Biochemist: How does a binder grip a mostly helical surface where greasy side chains, several of them flexible methionines, lie among polar and charged ones? That is the problem posed by this site on the Na+-translocating membrane potential-generating system MpsC domain-containing protein, from the Terrabacteria group.

The target is: MGDSKRGRELQFANLVRSYRKNHIGKGPEKIKITFSGNWAIAHMSGNLSPVERFIASSEQGRMMIWQARTHMIKELYSQTRPKEMEELVGAKFVQLFTDINVEKDETVSVFVFDRPIDGSDTMHTI

The starting minibinder, 66 residues long, is: MTKEEQVQASKDFIDDNPGVPLQDLFDEFSFWHVFVKNSGQSSQDDVEVLQETAEYLGELLEEQAQ

Predicted structure:
Amino acid sequence: MGDSKRGRELQFANLVRSYRKNHIGKGPEKIKITFSGNWAIAHMSGNLSPVERFIASSEQGRMMIWQARTHMIKELYSQTRPKEMEELVGAKFVQLFTDINVEKDETVSVFVFDRPIDGSDTMHTI
Amino acid sequence: MTKEEQVQASKDFIDDNPGVPLQDLFDEFSFWHVFVKNSGQSSQDDVEVLQETAEYLGELLEEQAQ
């Protein structure tokens, strides 16, 4: 089962945790990865540190957290290519779509790759 | 809430989270101070709360090093 789609999804989740810890300071407490075509879809919760949850108690603090977890993180991925994720899925990273519900501490991200990563482009169809 | 009350709330938060290393708290509050200040979208009081909280953590770190 080591190279199955499910196995690669679990490995991808670990790479997302590591990337977020290294570049943002904290990985999510829960993450689920689903490969679909050329997309890796991440459902994440528990993204915010205790400090960030404290800051998010005000409207302005929530806006700043939102900016960091959307605009700044997209810029980070464009400047620091996720090579280990590319190696895992056998495709080149194109872009990230991401948004966060700060009050609920829930994030959805879509990693877009330049070819299918879910096995849908196999050599034969029999 | 006044600036002074917000600073006290952040000190209380720090005291309520002894399991978080002081260096990590200092680094995070320092980051948010700079981020919020540079955004130009927050009140001076909001910037000062973050600044004073980071200074408090800096003092705690100095005491820890003694």
């Amino acid at each position: 089962m080591g190279d199955s789609k499910r196995g690669r999804e679990l490995q991808f989740a670990n790479l997302v945790r590591s990337y977020r810890k290294n570049h943002i300071g904290k990985g999510p407490e829960k993450i689920k990865i689903t490969f679909s075509g050329n997309w890796a879809i991440a459902h994440m919760s528990g993204n915010l540190s205790p400090v960030e949850r404290f800051i998010a108690s005000s409207e302005q603090g929530r806006m700043m957290i939102w900016q960091a977890r959307t605009h700044m993180i997209k810029e980070l991925y464009s400047q620091t290519r996720p090579k280990e994720m590319e190696e895992l899925v056998g495709a080149k990273f194109v872009q990230l779509f991401t948004d966060i519900n700060v009050e609920k501490d829930e994030t959805v991200s879509v990693f877009v790759f330049d070819r299918p990563i879910d096995g849908s482009d196999t050599m034969h169809t029999i | 809430m006044t600036k002074e009350e917000q600073v006290q709330a952040s000190k209380d938060f720090i005291d309520d989270n002894p399991g978080v290393p002081l260096q990590d708290l200092f680094d995070e509050f320092s980051f948010w101070h700079v981020f919020v200040k540079n955004s130009g979208q927050s009140s001076q009081d909001d910037v000062e709360v973050l600044q004073e909280t980071a200074e408090y953590l800096g003092e705690l770190l100095e005491e820890q090093a003694q």

Structural biologist: The structures and outcomes here are all computed, and none has been measured. Each variant is built on the best design so far, the current lead, and compared with it.

Biochemist: What does W32M, in the binder's second helix, do to complex formation?

Structural biologist: Complex formation is predicted to be strongly disfavoured. Trp32 lies against the target's Glu52, Ile55, Met64, Ile65 and Ala68, and with methionine the binder cannot be placed reliably. Methionine is hydrophobic too, but a thin, flexible chain probably cannot cover what the broad indole does.

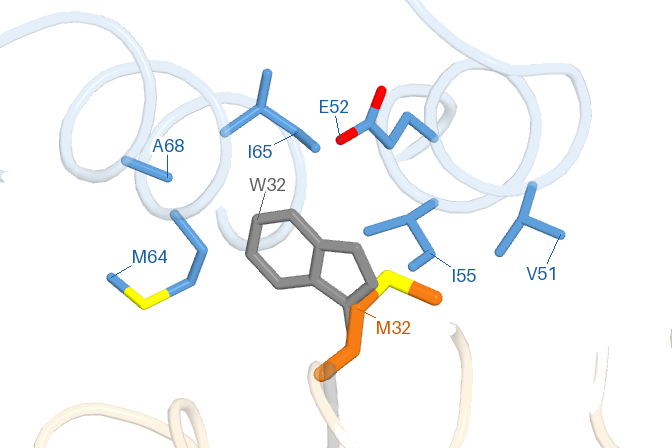
W32M laid onto the earlier design's pose, with the old side chain gray, the new one orange, and target residues including Ile55, Met64 and Ala68 blue. Each close-up shows one of several predicted models, with close polar atoms joined by dashes; the description keeps to bonds found in a majority of the models.

Biochemist: Would F35M, a turn further along, make the binder better?

Structural biologist: Probably not; it looks worse. Phe35 rests on the target's Ala68 and Met72, whereas methionine finds no lasting contact. The rigid ring seems better suited to that nonpolar patch.

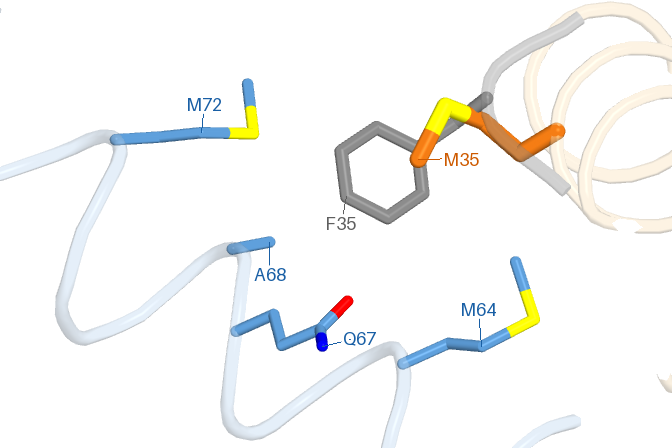
F35M beside the target's Met64, Gln67, Ala68 and Met72.

Biochemist: What happens to affinity with E28K, in the same helix?

Structural biologist: Predicted affinity falls sharply. Glu28 hydrogen-bonds to the target's Ser49 and leans on Val51, but also sits near the negative Glu52. Lysine might look like a remedy for that repulsion, yet it yields no dependable binding arrangement. It cannot accept a hydrogen bond, and that may matter more.

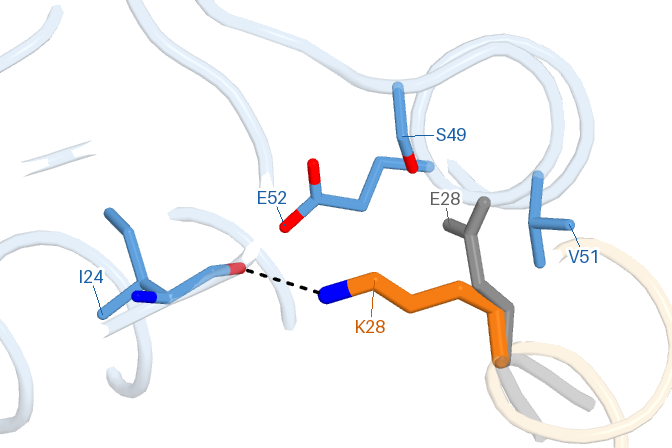
E28K with the target's Ile24, Ser49, Val51 and Glu52.

Biochemist: Is Q41Y, in the loop after that helix, predicted to be the better binder?

Structural biologist: No, it is predicted to be comparable, so glutamine stays. Gln41 hydrogen-bonds to the target's Gln67, while tyrosine only grazes Gln60. Apparently this hydrogen bond can be given up at little cost.

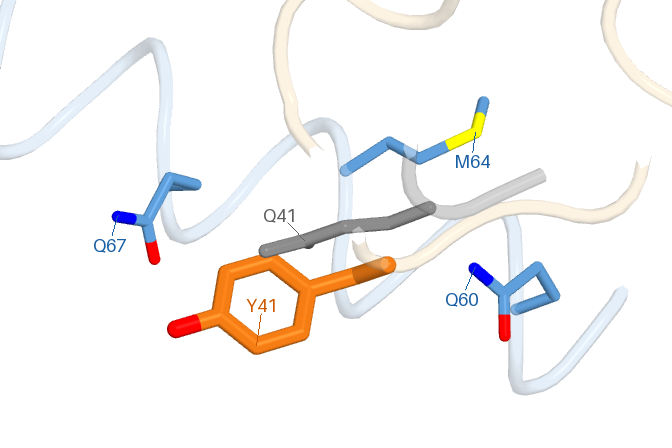
Q41Y near the target's Gln60, Met64 and Gln67.

Biochemist: How does F26Y, in the second helix, affect complex formation?

Structural biologist: It is predicted to be favoured, and this variant becomes the current lead. Neither ring makes steady contact with the target, so the contacts do not explain the gain from adding a hydroxyl.

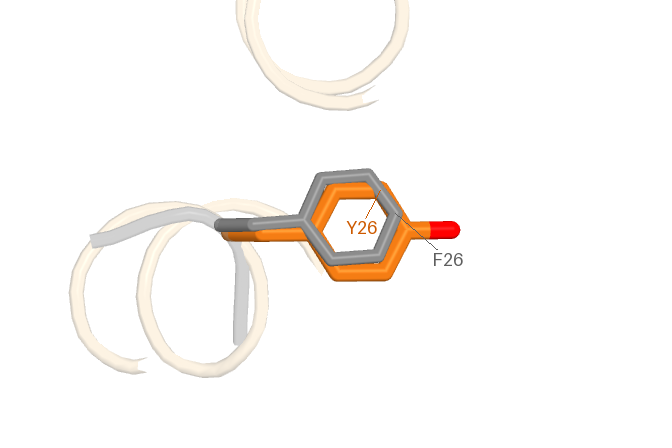
F26Y, with no target residue close enough to be drawn.

Biochemist: With Tyr26 in place, would E28T improve the binder?

Structural biologist: Probably not; it looks far worse. The complex no longer has a well-defined geometry. Threonine can form hydrogen bonds, but it may be too short to reach the target's Ser49 as glutamate does.

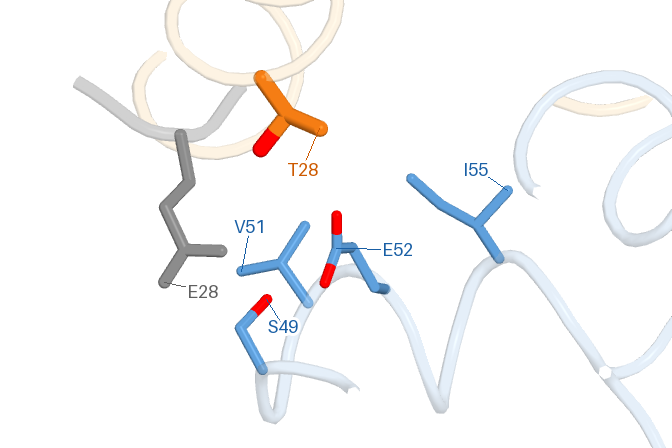
E28T beside the target's Ser49, Val51, Glu52 and Ile55.

Biochemist: What does E28Q do to affinity?

Structural biologist: Modelled affinity drops steeply, again with no reliable placement. Glutamine keeps glutamate's length and removes the like charge near the target's Glu52, so reach alone is not enough. I infer that the carboxylate itself matters, perhaps as a stronger acceptor for the target's Ser49.

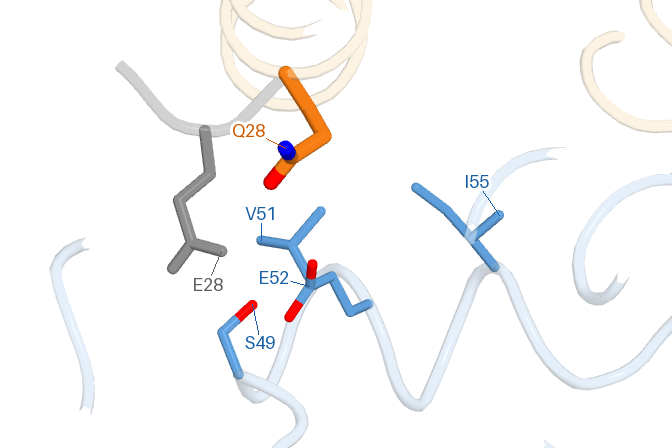
E28Q beside the target's Ser49, Val51, Glu52 and Ile55.

Biochemist: Is the W32V variant predicted to bind better?

Structural biologist: No, it is predicted to be far worse. Tryptophan's span from the target's Glu52 and Ile55 across to Ala68 gives way to an uncertain fit. Valine is much smaller and less comfortable in a helix. Together with methionine, it suggests that this position needs a large, flat surface as well as hydrophobicity.

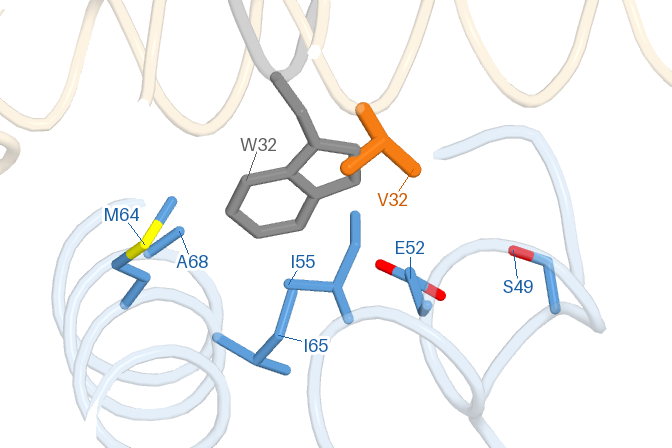
W32V among target residues including Glu52, Ile55, Met64, Ile65 and Ala68.

Biochemist: What is the outlook for complex formation with L25K, also in the second helix?

Structural biologist: It is predicted to be favoured, so Lys25 joins Tyr26 in the current lead. Leucine and lysine both merely brush the target's Val51. The new contacts appear elsewhere: binder Val20 settles against target Pro50, and binder Phe29 against target Ile55. The benefit may therefore be indirect, through a small shift in how the binder sits.

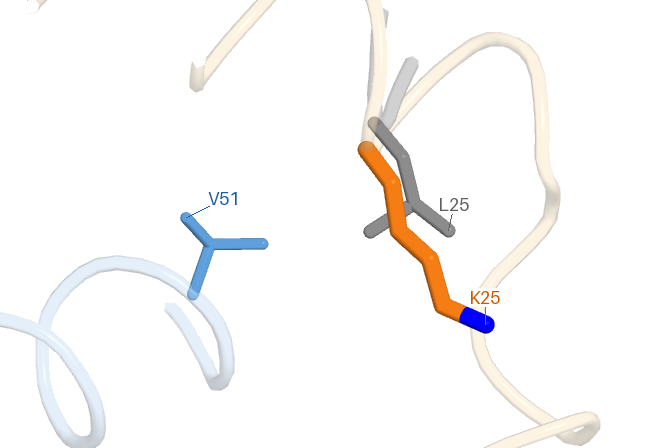
L25K near the target's Val51.

Biochemist: Would E28S make a better binder?

Structural biologist: Probably not; it looks much worse. Serine still touches the target's Val51, but the hydrogen bond to Ser49 is gone. As with lysine, threonine and glutamine, the likeliest explanation is the missing carboxylate.

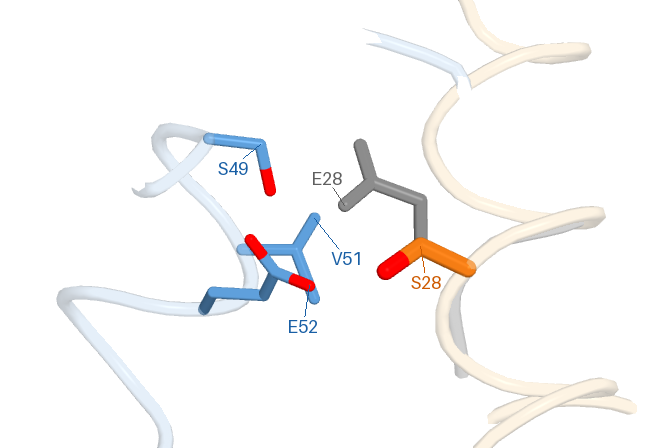
E28S with the target's Ser49, Val51 and Glu52.

Biochemist: How does affinity respond to F13T, in the first helix?

Structural biologist: It is expected to fall a long way. Phe13 nestles against the target's Pro50, Val51 and Phe54, a nonpolar cluster well suited to an aromatic ring. With small, partly polar threonine, no convincing complex emerges, plausibly because that cluster is left poorly covered.

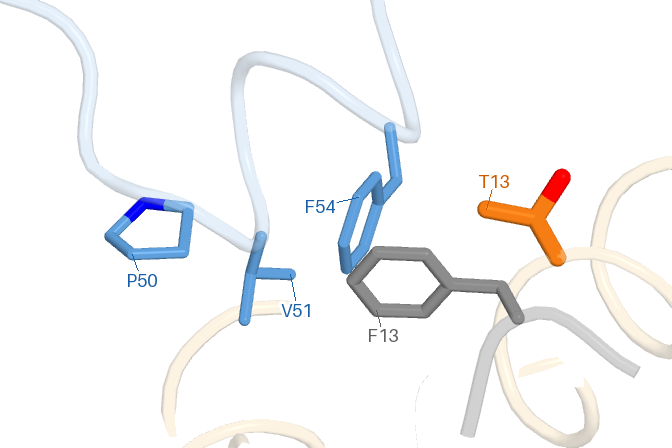
F13T beside the target's Pro50, Val51 and Phe54.

Biochemist: Is F13Q predicted to beat the current lead?

Structural biologist: No, it is predicted to be far worse, and the binder's placement is again uncertain. Glutamine is longer than threonine, but its amide is presumably a poor substitute for a ring against the target's Pro50, Val51 and Phe54. Both swaps add polarity while removing the ring, so those effects cannot be separated.

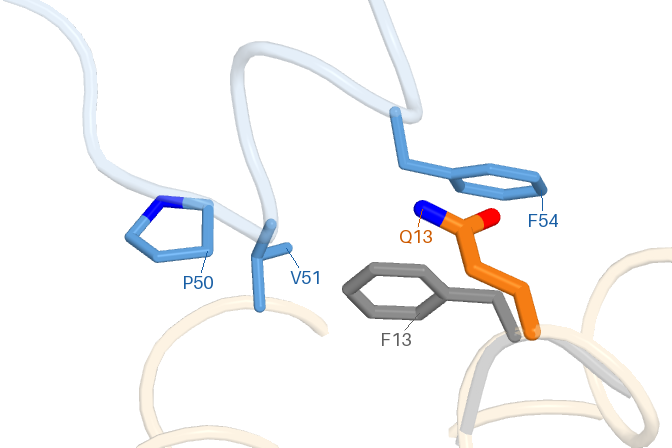
F13Q laid onto the earlier design's pose, with the target's Pro50, Val51 and Phe54.

Biochemist: What does L50K, in the third helix, mean for complex formation?

Structural biologist: It is predicted to be disfavoured. Either side chain only skims the target's Met64, but binder Phe29 loses its contact with target Ile55. Leucine may help hold the binder's helices in an arrangement that a charged residue disturbs.

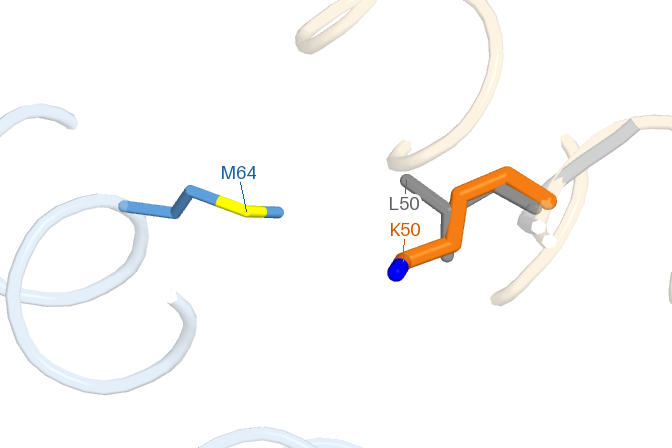
L50K near the target's Met64.

Biochemist: Would V20L, in the loop between the first two helices, help?

Structural biologist: Probably not; it looks unchanged, and valine stays. Both residues sit against the target's Pro50, so leucine's extra carbon seems to add nothing useful.

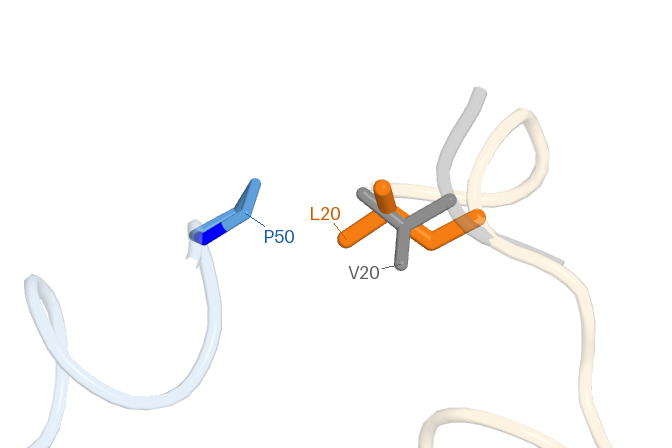
V20L beside the target's Pro50.

Biochemist: What happens to affinity with S42F, in the loop before the third helix?

Structural biologist: Predicted affinity rises, and the swap enters the current lead. Serine scarcely reaches the target's Gln60, whereas phenylalanine lies across Met63, Met64 and Gln67. The binder's Asp46 and Leu50 also close onto that same Met64. Pliable methionine side chains pack well around aromatic rings, so the gain probably comes from burying more nonpolar surface.

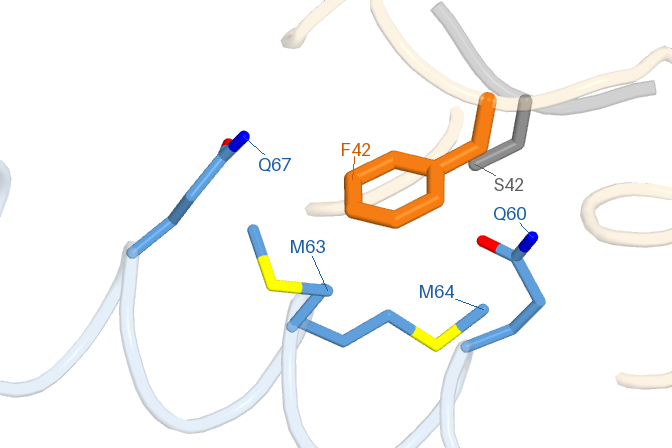
S42F with the target's Gln60, Met63, Met64 and Gln67.

Biochemist: Is D46N, in the third helix, predicted to be the better binder?

Structural biologist: No, it is predicted to be comparable, so aspartate remains. These similarly shaped side chains both rest on the target's Met64, which suggests that the contact does not depend on charge.

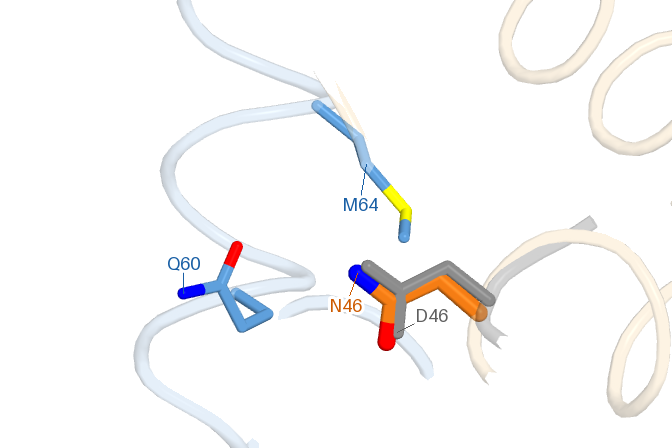
D46N near the target's Gln60 and Met64.

Biochemist: Which design ranks highest overall?

Structural biologist: The one carrying L25K+F26Y+S42F. It ranks far above the start, and its interface is predicted with confidence.

Its sequence is: MTKEEQVQASKDFIDDNPGVPLQDKYDEFSFWHVFVKNSGQFSQDDVEVLQETAEYLGELLEEQAQ

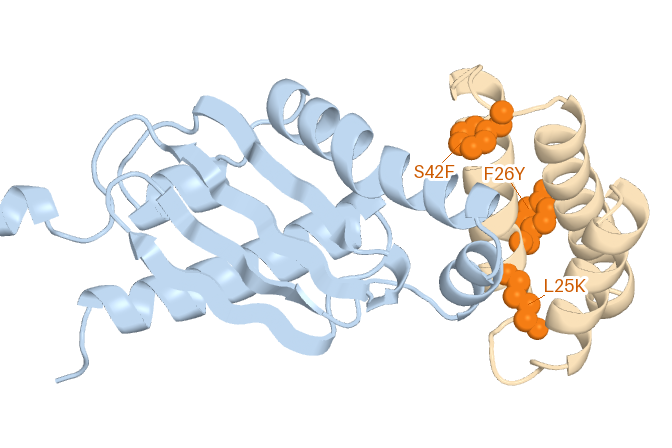
The whole final complex, with the target pale blue, the binder pale orange, and the side chains changed by L25K+F26Y+S42F as orange spheres.

Biochemist: So what does this target want from a binder?

Structural biologist: The predictions favour aromatic side chains spread along its nonpolar surface. The binder's Phe13 covers the target's Pro50, Val51 and Phe54, its Trp32 spans the target's Ile55 to Ala68, and its Phe35 meets the target's Ala68 and Met72. Binder Phe42 extends that coverage to target Met63 and Met64. Binder Phe29 also lies in the interface, though no swap tests it.

They also favour glutamate at binder position 28, hydrogen-bonded to target Ser49 despite the nearby negative charge. Lys25 and Tyr26 help the binder with little or no direct contact, while positions 20, 41 and 46 each tolerate the one alternative tried. The changes to avoid, on these predictions, are trading the rings at 13, 32 or 35 for smaller or polar side chains, removing the carboxylate at 28, and putting lysine in place of Leu50.